Target, the Rieske 2Fe-2S domain-containing protein of Sulfuracidifex metallicus: MSHPKVIKVKGFSVITLEKNDKIYAWYSGCPHKRRPLDEAEIDGDTVICPFHGAVFSLITGDMLKPPQSKTPCEGCKLIRVNLEGEPTFEIDPFPVSLPHRK

Starting design, a 77-residue minibinder: SPPPGWTPEDVKRDFYNRMMRLYNGASDEARRYVDNIYRRAMAHINRKGYKSAREAYAYVARVLALMEIIIAEIDGQ

The predicted pose of the binder on its target:
């Protein structure tokens, strides 16, 4: 079992979690206001956005605790990254290749 | 949540308008991604036939968020 960590994939920050022989990978940006999660607190299998306290699962990407903000979080889910082969953002129902970051 | 009384068709119209705002502000390289993502997302919405504006709006919000991420990364914003 490995602790979650942030890596660079084509220049994008990606939070990875290895658990039960599976790798879960997520774009390292809070869906609420697209704030970076690179230095966010990790608590078990969750990440805590440091800006408004929203909590997300690193297994499912789902929001477990809403932000403490007057601005609601619409469509509030982490964006999954598939690291098998060429890296992609996974948006239902189609993958999107990660562009090379300048 | 979408504005009260919105239908899935209202969501699709809003999606187009918000997509175009992103597109018009983006570089040629980023525009190719936005265009490709938009067309594939609209094909999905049309095939899915969302009965709820709330569900359609949540999907659209996630797609627009991805477009914004890609534009920011390509264009260095």
């Amino acid at each position: 079992m490995s602790h979650p960590k942030v890596i660079k994939v084509k220049g994008f920050s990606v939070i990875t979690l290895e658990k039960n022989d599976k790798i879960y990978a997520w774009y390292s940006g809070c869906p609420h206001k697209r704030r970076p999660l690179d230095e966010a607190e990790i608590d078990g299998d969750t990440v805590i956005c440091p800006f408004h306290g929203a909590v997300f699962s690193l297994i499912t990407g789902d929001m477990l605790k809403p932000p403490q903000s007057k601005t609601p979080c619409e469509g509030c889910k982490l964006i999954r990254v598939n690291l098998e082969g060429e890296p992609t953002f996974e948006i239902d129902p189609f993958p999107v290749s990660l562009p090379h970051r300048k | 949540s979408p504005p009260p009384g919105w239908t899935p068709e209202d969501v699709k119209r809003d999606f187009y308008n918000r997509m175009m705002r992103l597109y018009n502000g983006a570089s040629d390289e980023a525009r190719r991604y936005v265009d490709n993502i938009y067309r594939r997302a609209m094909a999905h919405i049309n095939r899915k036939g969302y009965k709820s504006a709330r569900e359609a709006y949540a999907y659209v919000a996630r797609v627009l968020a991805l477009m914004e991420i890609i534009i920011a990364e390509i264009d260095g914003q």

The site consists mostly of target loops, with Phe12 and Tyr27 contributed by strands. Binder helix 2 lies along the target segment from Pro93 to Pro99, while helix 3 covers the target's hydrophobic Ile79, Phe89 and Ile91 and forms salt bridges with its Arg34 and Arg101. All structures and outcomes described here are computed, not measured. Each design is compared with the reference, the best design so far, which is initially the starting sequence.

The first design carries p.Ala41Leu, in helix 2, and is predicted to stabilize binding. Leucine packs against target Phe94 as alanine does, and its greater reach probably fills the space better. Elsewhere, binder Tyr33 and Arg62 gain hydrogen bonds to the target backbone, while Arg40 loses one. This design becomes the reference.

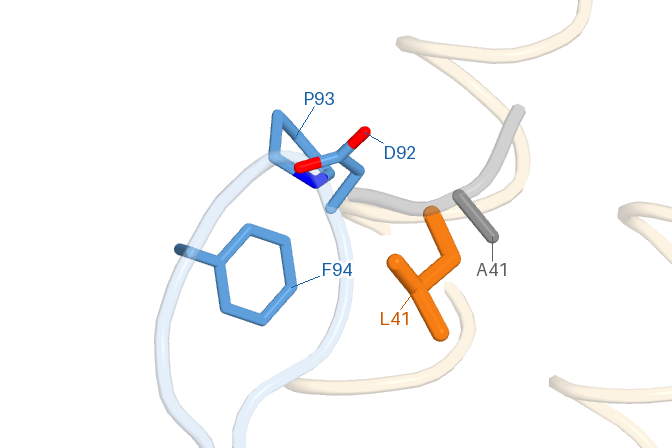
The p.Ala41Leu change, with the old side chain in gray, the new one in orange and target Asp92, Pro93 and Phe94 in blue. Here and below, any dashes link polar atoms that lie close in one sampled model; the discussion ignores those that don't recur across predictions.

Incorporating p.Leu41Met is expected to leave affinity about the same. Methionine extends the contact from target Phe94 to Ile91 and Pro93, but losses elsewhere, including that of binder Ile70 with target Pro99, may offset this. Leucine stays.

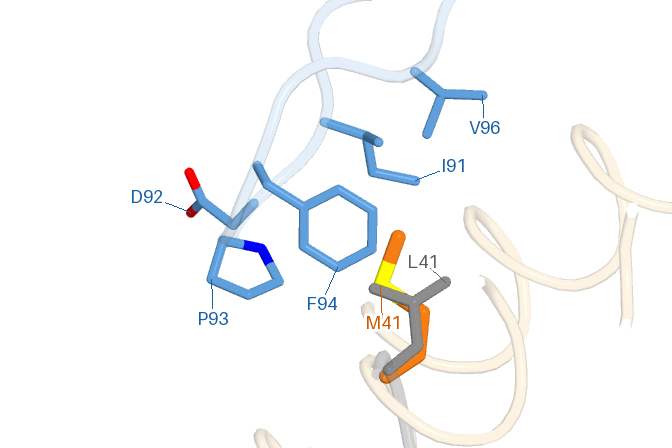
The p.Leu41Met change beside target Ile91, Pro93 and Phe94.

For p.Arg62His, in helix 3, the computed result is tighter binding. Arginine lies against target Gly75 and Lys77 and hydrogen-bonds to the backbone of Lys77 and Leu78. Histidine gives up those bonds and rests on Lys77 and Ile79, suggesting that a compact ring suits this edge of the hydrophobic patch. Binder Leu41 also takes over from Val63 in touching target Ile91, and binder His44 gains a hydrogen bond to target Asp92. The change is carried forward.

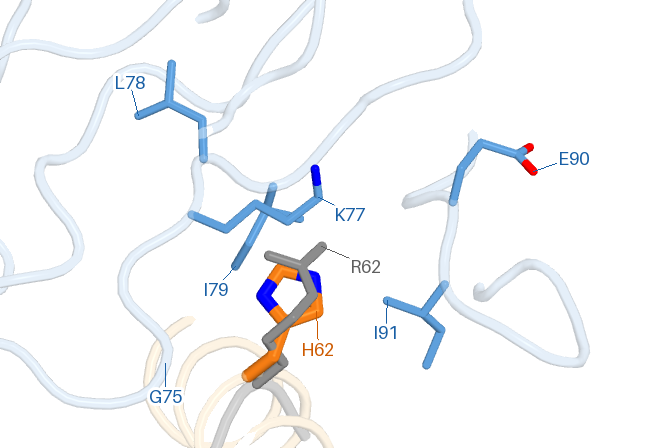
The p.Arg62His change with target Gly75, Lys77, Leu78 and Ile79.

On this target, p.Tyr33Trp in helix 2 is modelled as a probable wash. Tyrosine packs against target Pro99 and hydrogen-bonds to the Ser97 backbone, whereas tryptophan touches both without the bond. An aromatic face against the proline may matter more than the hydroxyl. The reference is unchanged.

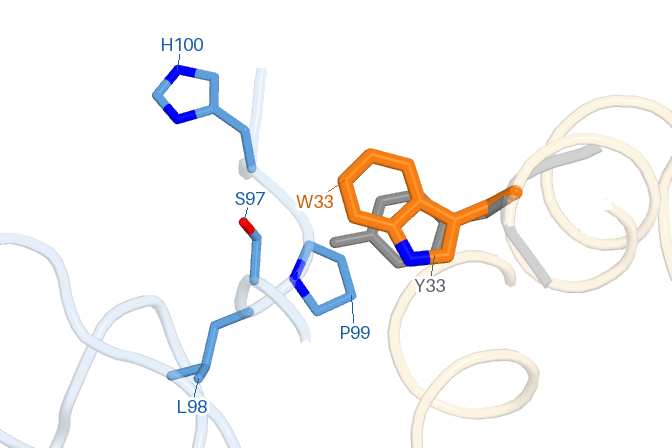
The p.Tyr33Trp change near target Ser97 and Pro99.

The prediction flags p.Ile70Thr, in helix 3, for a large loss of affinity. Isoleucine contacts target Phe89 and Pro99, but with threonine the binder cannot be placed reliably. A smaller, polar side chain plausibly suits these nonpolar neighbours poorly, and it is not adopted.

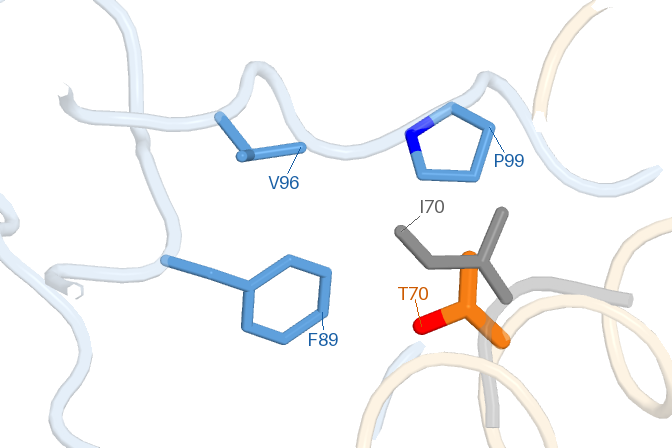
The p.Ile70Thr variant laid onto the reference pose, with target Phe89, Val96 and Pro99.

The binder with p.Ile69Pro is predicted to bind far less avidly than the reference. Isoleucine rests on target Tyr27, and the variant has no dependable pose. Proline lacks the amide hydrogen needed within a helix, so it may distort helix 3 as well as remove a contact. Isoleucine is retained.

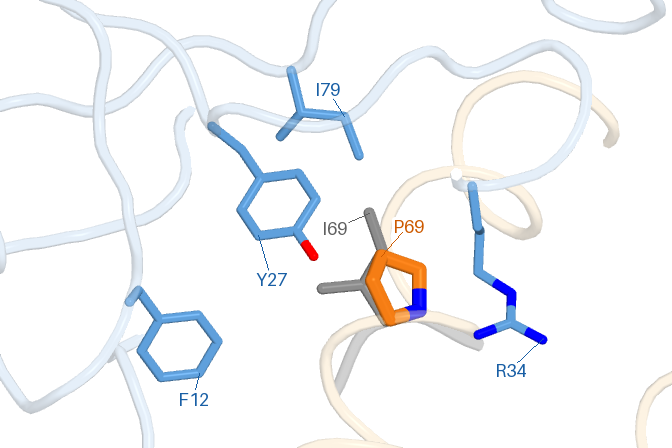
The p.Ile69Pro variant superimposed on the reference pose, with target Phe12, Tyr27, Arg34 and Ile79.

For the design carrying p.Leu66Ile, the computed verdict is destabilized binding. From helix 3, leucine touches target Ile79, Phe89, Ile91 and Val96. Isoleucine, which branches closer to the backbone, misses Val96, so shape appears to matter even at equal size. Binder Leu41 also loses target Ile91, and binder His44 its bond to target Asp92. The change is dropped.

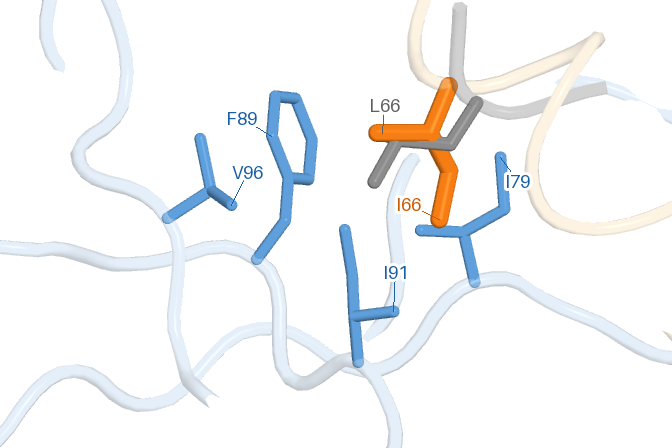
The p.Leu66Ile change among target Ile79, Phe89, Ile91 and Val96.

Incorporating p.Leu41Val is expected to reduce affinity. Valine keeps target Phe94 but falls short of Ile91, while binder Ile37 loses its own Phe94 contact and binder Tyr33 its hydrogen bond. Taken with alanine and methionine, this suggests that position 41 needs the reach of leucine, which is kept.

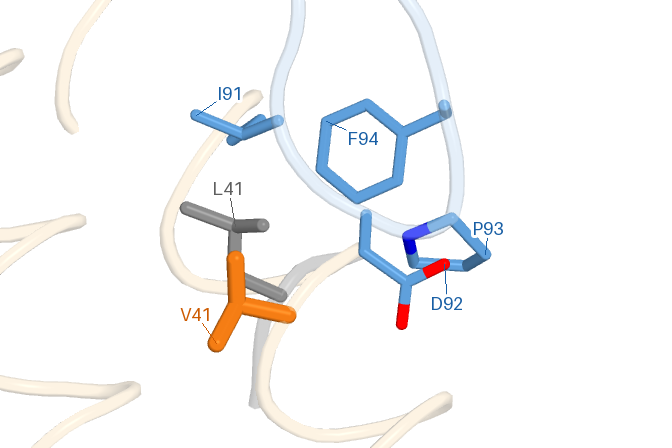
The p.Leu41Val change alongside target Ile91 to Phe94.

Much weaker binding is computed for p.Arg40Asn, in helix 2. Arginine lies against target Phe94, a contact that the short, polar asparagine may be unable to supply. The variant yields no trustworthy pose in which to check this, and the reference stands.

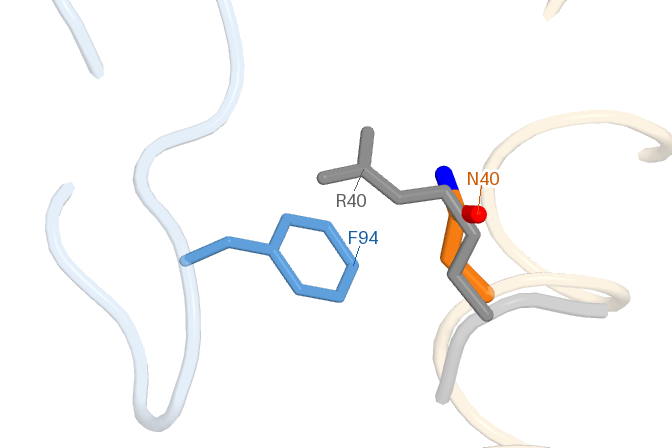
The p.Arg40Asn variant laid onto the reference pose beside target Phe94.

The p.Ile37Met change, also in helix 2, is modelled as a severe impairment. Isoleucine sits against target Phe94 and Val96. With methionine the binder shifts, the new side chain only grazes target Pro50, and binder Glu68 loses its salt bridge to target Arg34. The more rigid, branched isoleucine may help hold the binder in place, and it stays.

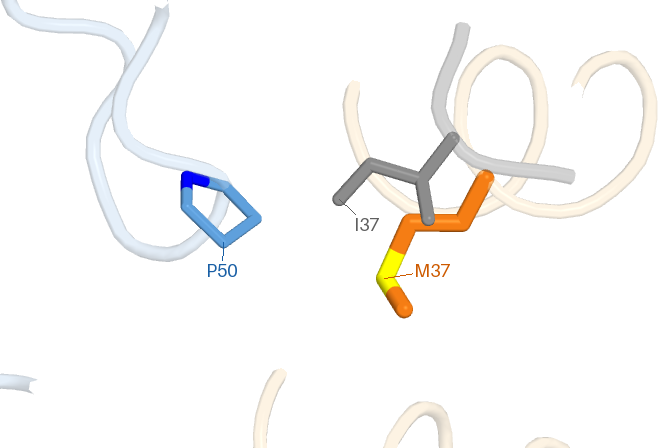
The p.Ile37Met change near target Pro50, with the old binder laid onto the new pose.

The prediction marks p.Glu68Arg, in helix 3, as making little difference to affinity. Glutamate packs and pairs with target Arg34, whereas arginine finds no lasting partner. Tolerance of a charge reversal suggests that this salt bridge contributes little. Glutamate remains.

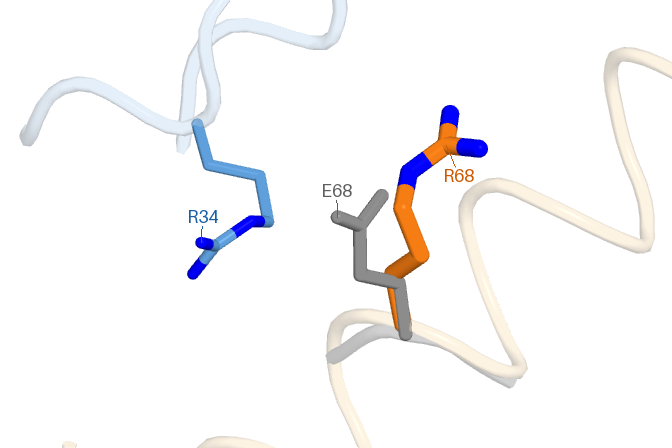
The p.Glu68Arg change with target Arg34.

The binder with p.Ile70Phe is expected to bind far less avidly than the reference. Phenylalanine keeps target Phe89 and Pro99 and adds Val96, but binder Leu66 loses its own contact with Val96. The ring may crowd an already well-fitted region. Together with threonine, it points to a narrow tolerance at position 70, where isoleucine is kept.

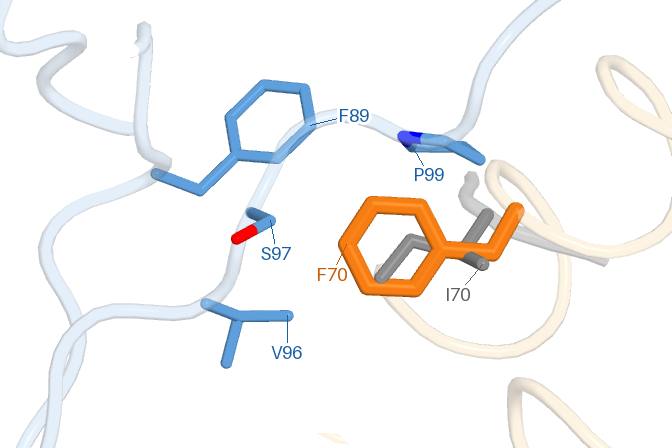
The p.Ile70Phe change among target Phe89, Val96 and Pro99.

The design carrying p.Leu66Ala is predicted to destabilize binding. Alanine retains target Ile79 and Ile91 but cannot reach Phe89 or Val96, and binder Leu41 and His44 lose the same contacts as with p.Leu66Ile. Both results suggest that spanning the whole patch matters, and leucine stays.

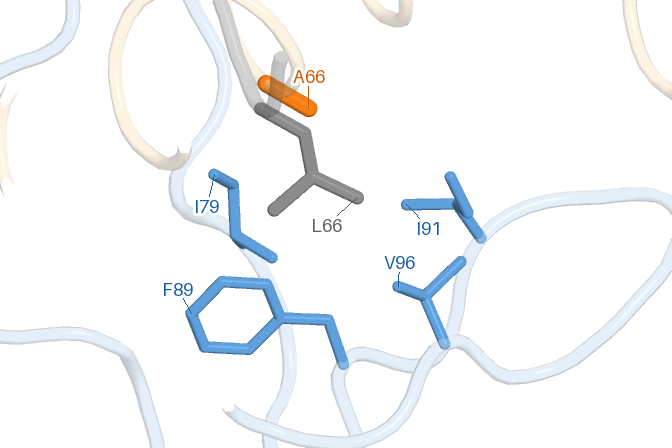
The p.Leu66Ala change with target Ile79, Phe89, Ile91 and Val96.

Incorporating p.Glu68Gln is not expected to alter affinity appreciably. The neutral amide forfeits the salt bridge and only brushes target Arg34. As with arginine, the ion pair seems dispensable, perhaps because water competes well for both charges. The reference is unchanged.

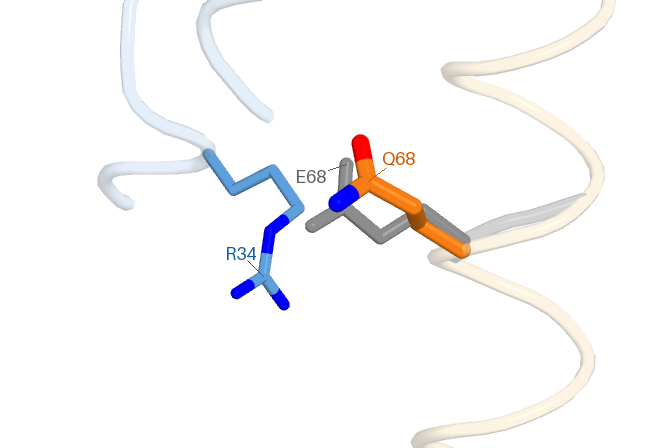
The p.Glu68Gln change beside target Arg34.

For p.Ala65Trp, in helix 3, the computed result is tighter binding. Alanine scarcely reaches target Ile79, whereas tryptophan packs against Tyr27, Gly29, Cys30, Pro31, Arg34 and Ile79. The broad indole ring probably helps by covering surface that the methyl group leaves open. Binder Ser1 also replaces Tyr57 as a hydrogen-bond partner of target Glu74. This design becomes the reference.

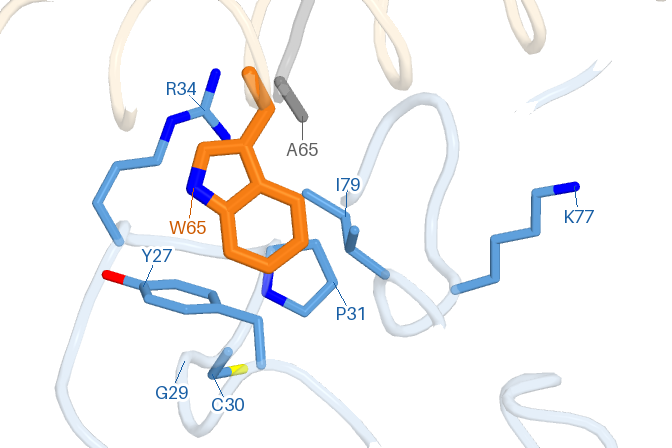
The p.Ala65Trp change with target Tyr27, Gly29, Cys30, Pro31, Arg34 and Ile79.

On this target, p.Tyr33Met is modelled as a large impairment. Methionine loses tyrosine's bond to target Ser97 and makes only glancing contact with Pro99 and His100. Binder Ser1 and His44 also lose hydrogen bonds, and Leu66 loses target Val96. Since tryptophan is tolerated without the Ser97 bond, the missing aromatic ring is the likelier cause. Tyrosine is retained.

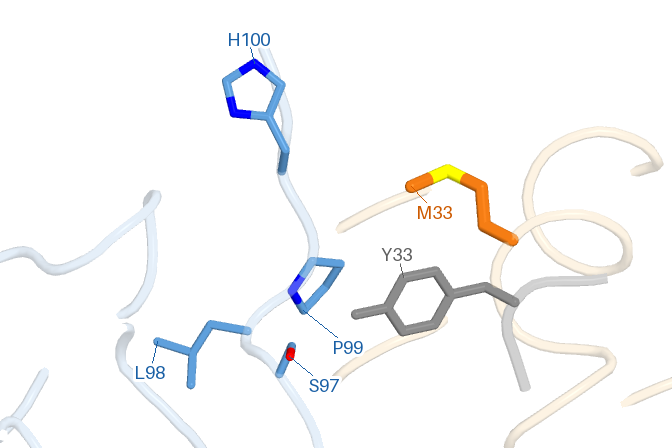
The p.Tyr33Met change near target Ser97, Pro99 and His100.

The prediction flags p.Ala61Asn, in helix 3, as roughly neutral for affinity. Alanine touches target Glu74, while asparagine makes no consistent contact, which suggests that this small interaction matters little. The change is not adopted.

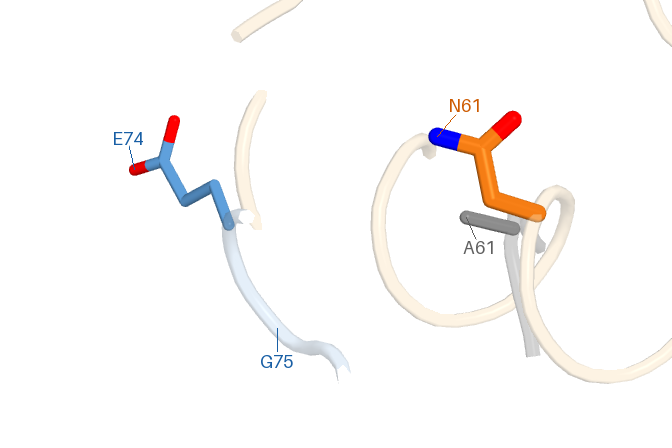
The p.Ala61Asn change beside target Glu74 and Gly75.

The best design overall combines p.Ala41Leu, p.Arg62His and p.Ala65Trp. Its interface is modelled with confidence, and it is predicted to bind far better than the starting design.

Its sequence is: SPPPGWTPEDVKRDFYNRMMRLYNGASDEARRYVDNIYRRLMAHINRKGYKSAREAYAYVAHVLWLMEIIIAEIDGQ

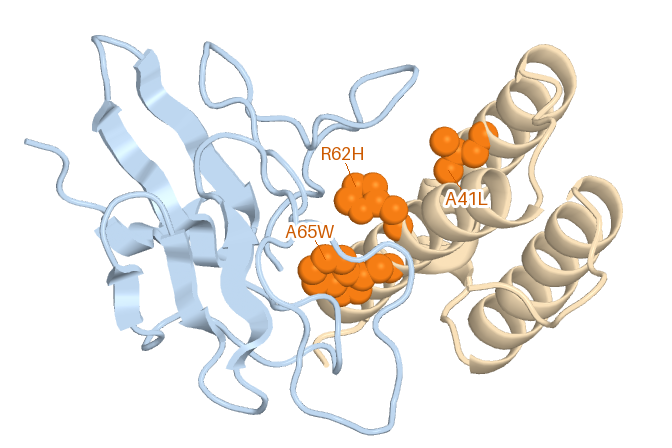
The whole final complex, with the target in pale blue, the binder in pale orange and the side chains that differ from the start as orange spheres.

For this target, the predictions favor closely fitted nonpolar packing from two binder helices. On helix 2, they favor an aromatic residue at position 33 against target Pro99, and a group around target Phe94 made of isoleucine at 37, arginine at 40 and leucine or methionine at 41. On helix 3, they favor histidine at 62 beside target Lys77 and Ile79, tryptophan at 65 over target Tyr27 and the adjoining loop, leucine at 66 across the hydrophobic patch, and isoleucine at 70 between target Phe89 and Pro99. Binder positions 61 and 68 tolerate the replacements tried, including loss of a salt bridge. The predictions argue against proline within helix 3, shorter side chains at 40, 41 or 66, methionine at 33 or 37, and either a small polar or a bulky aromatic residue at 70, where an added contact does not make up for an apparently poorer fit.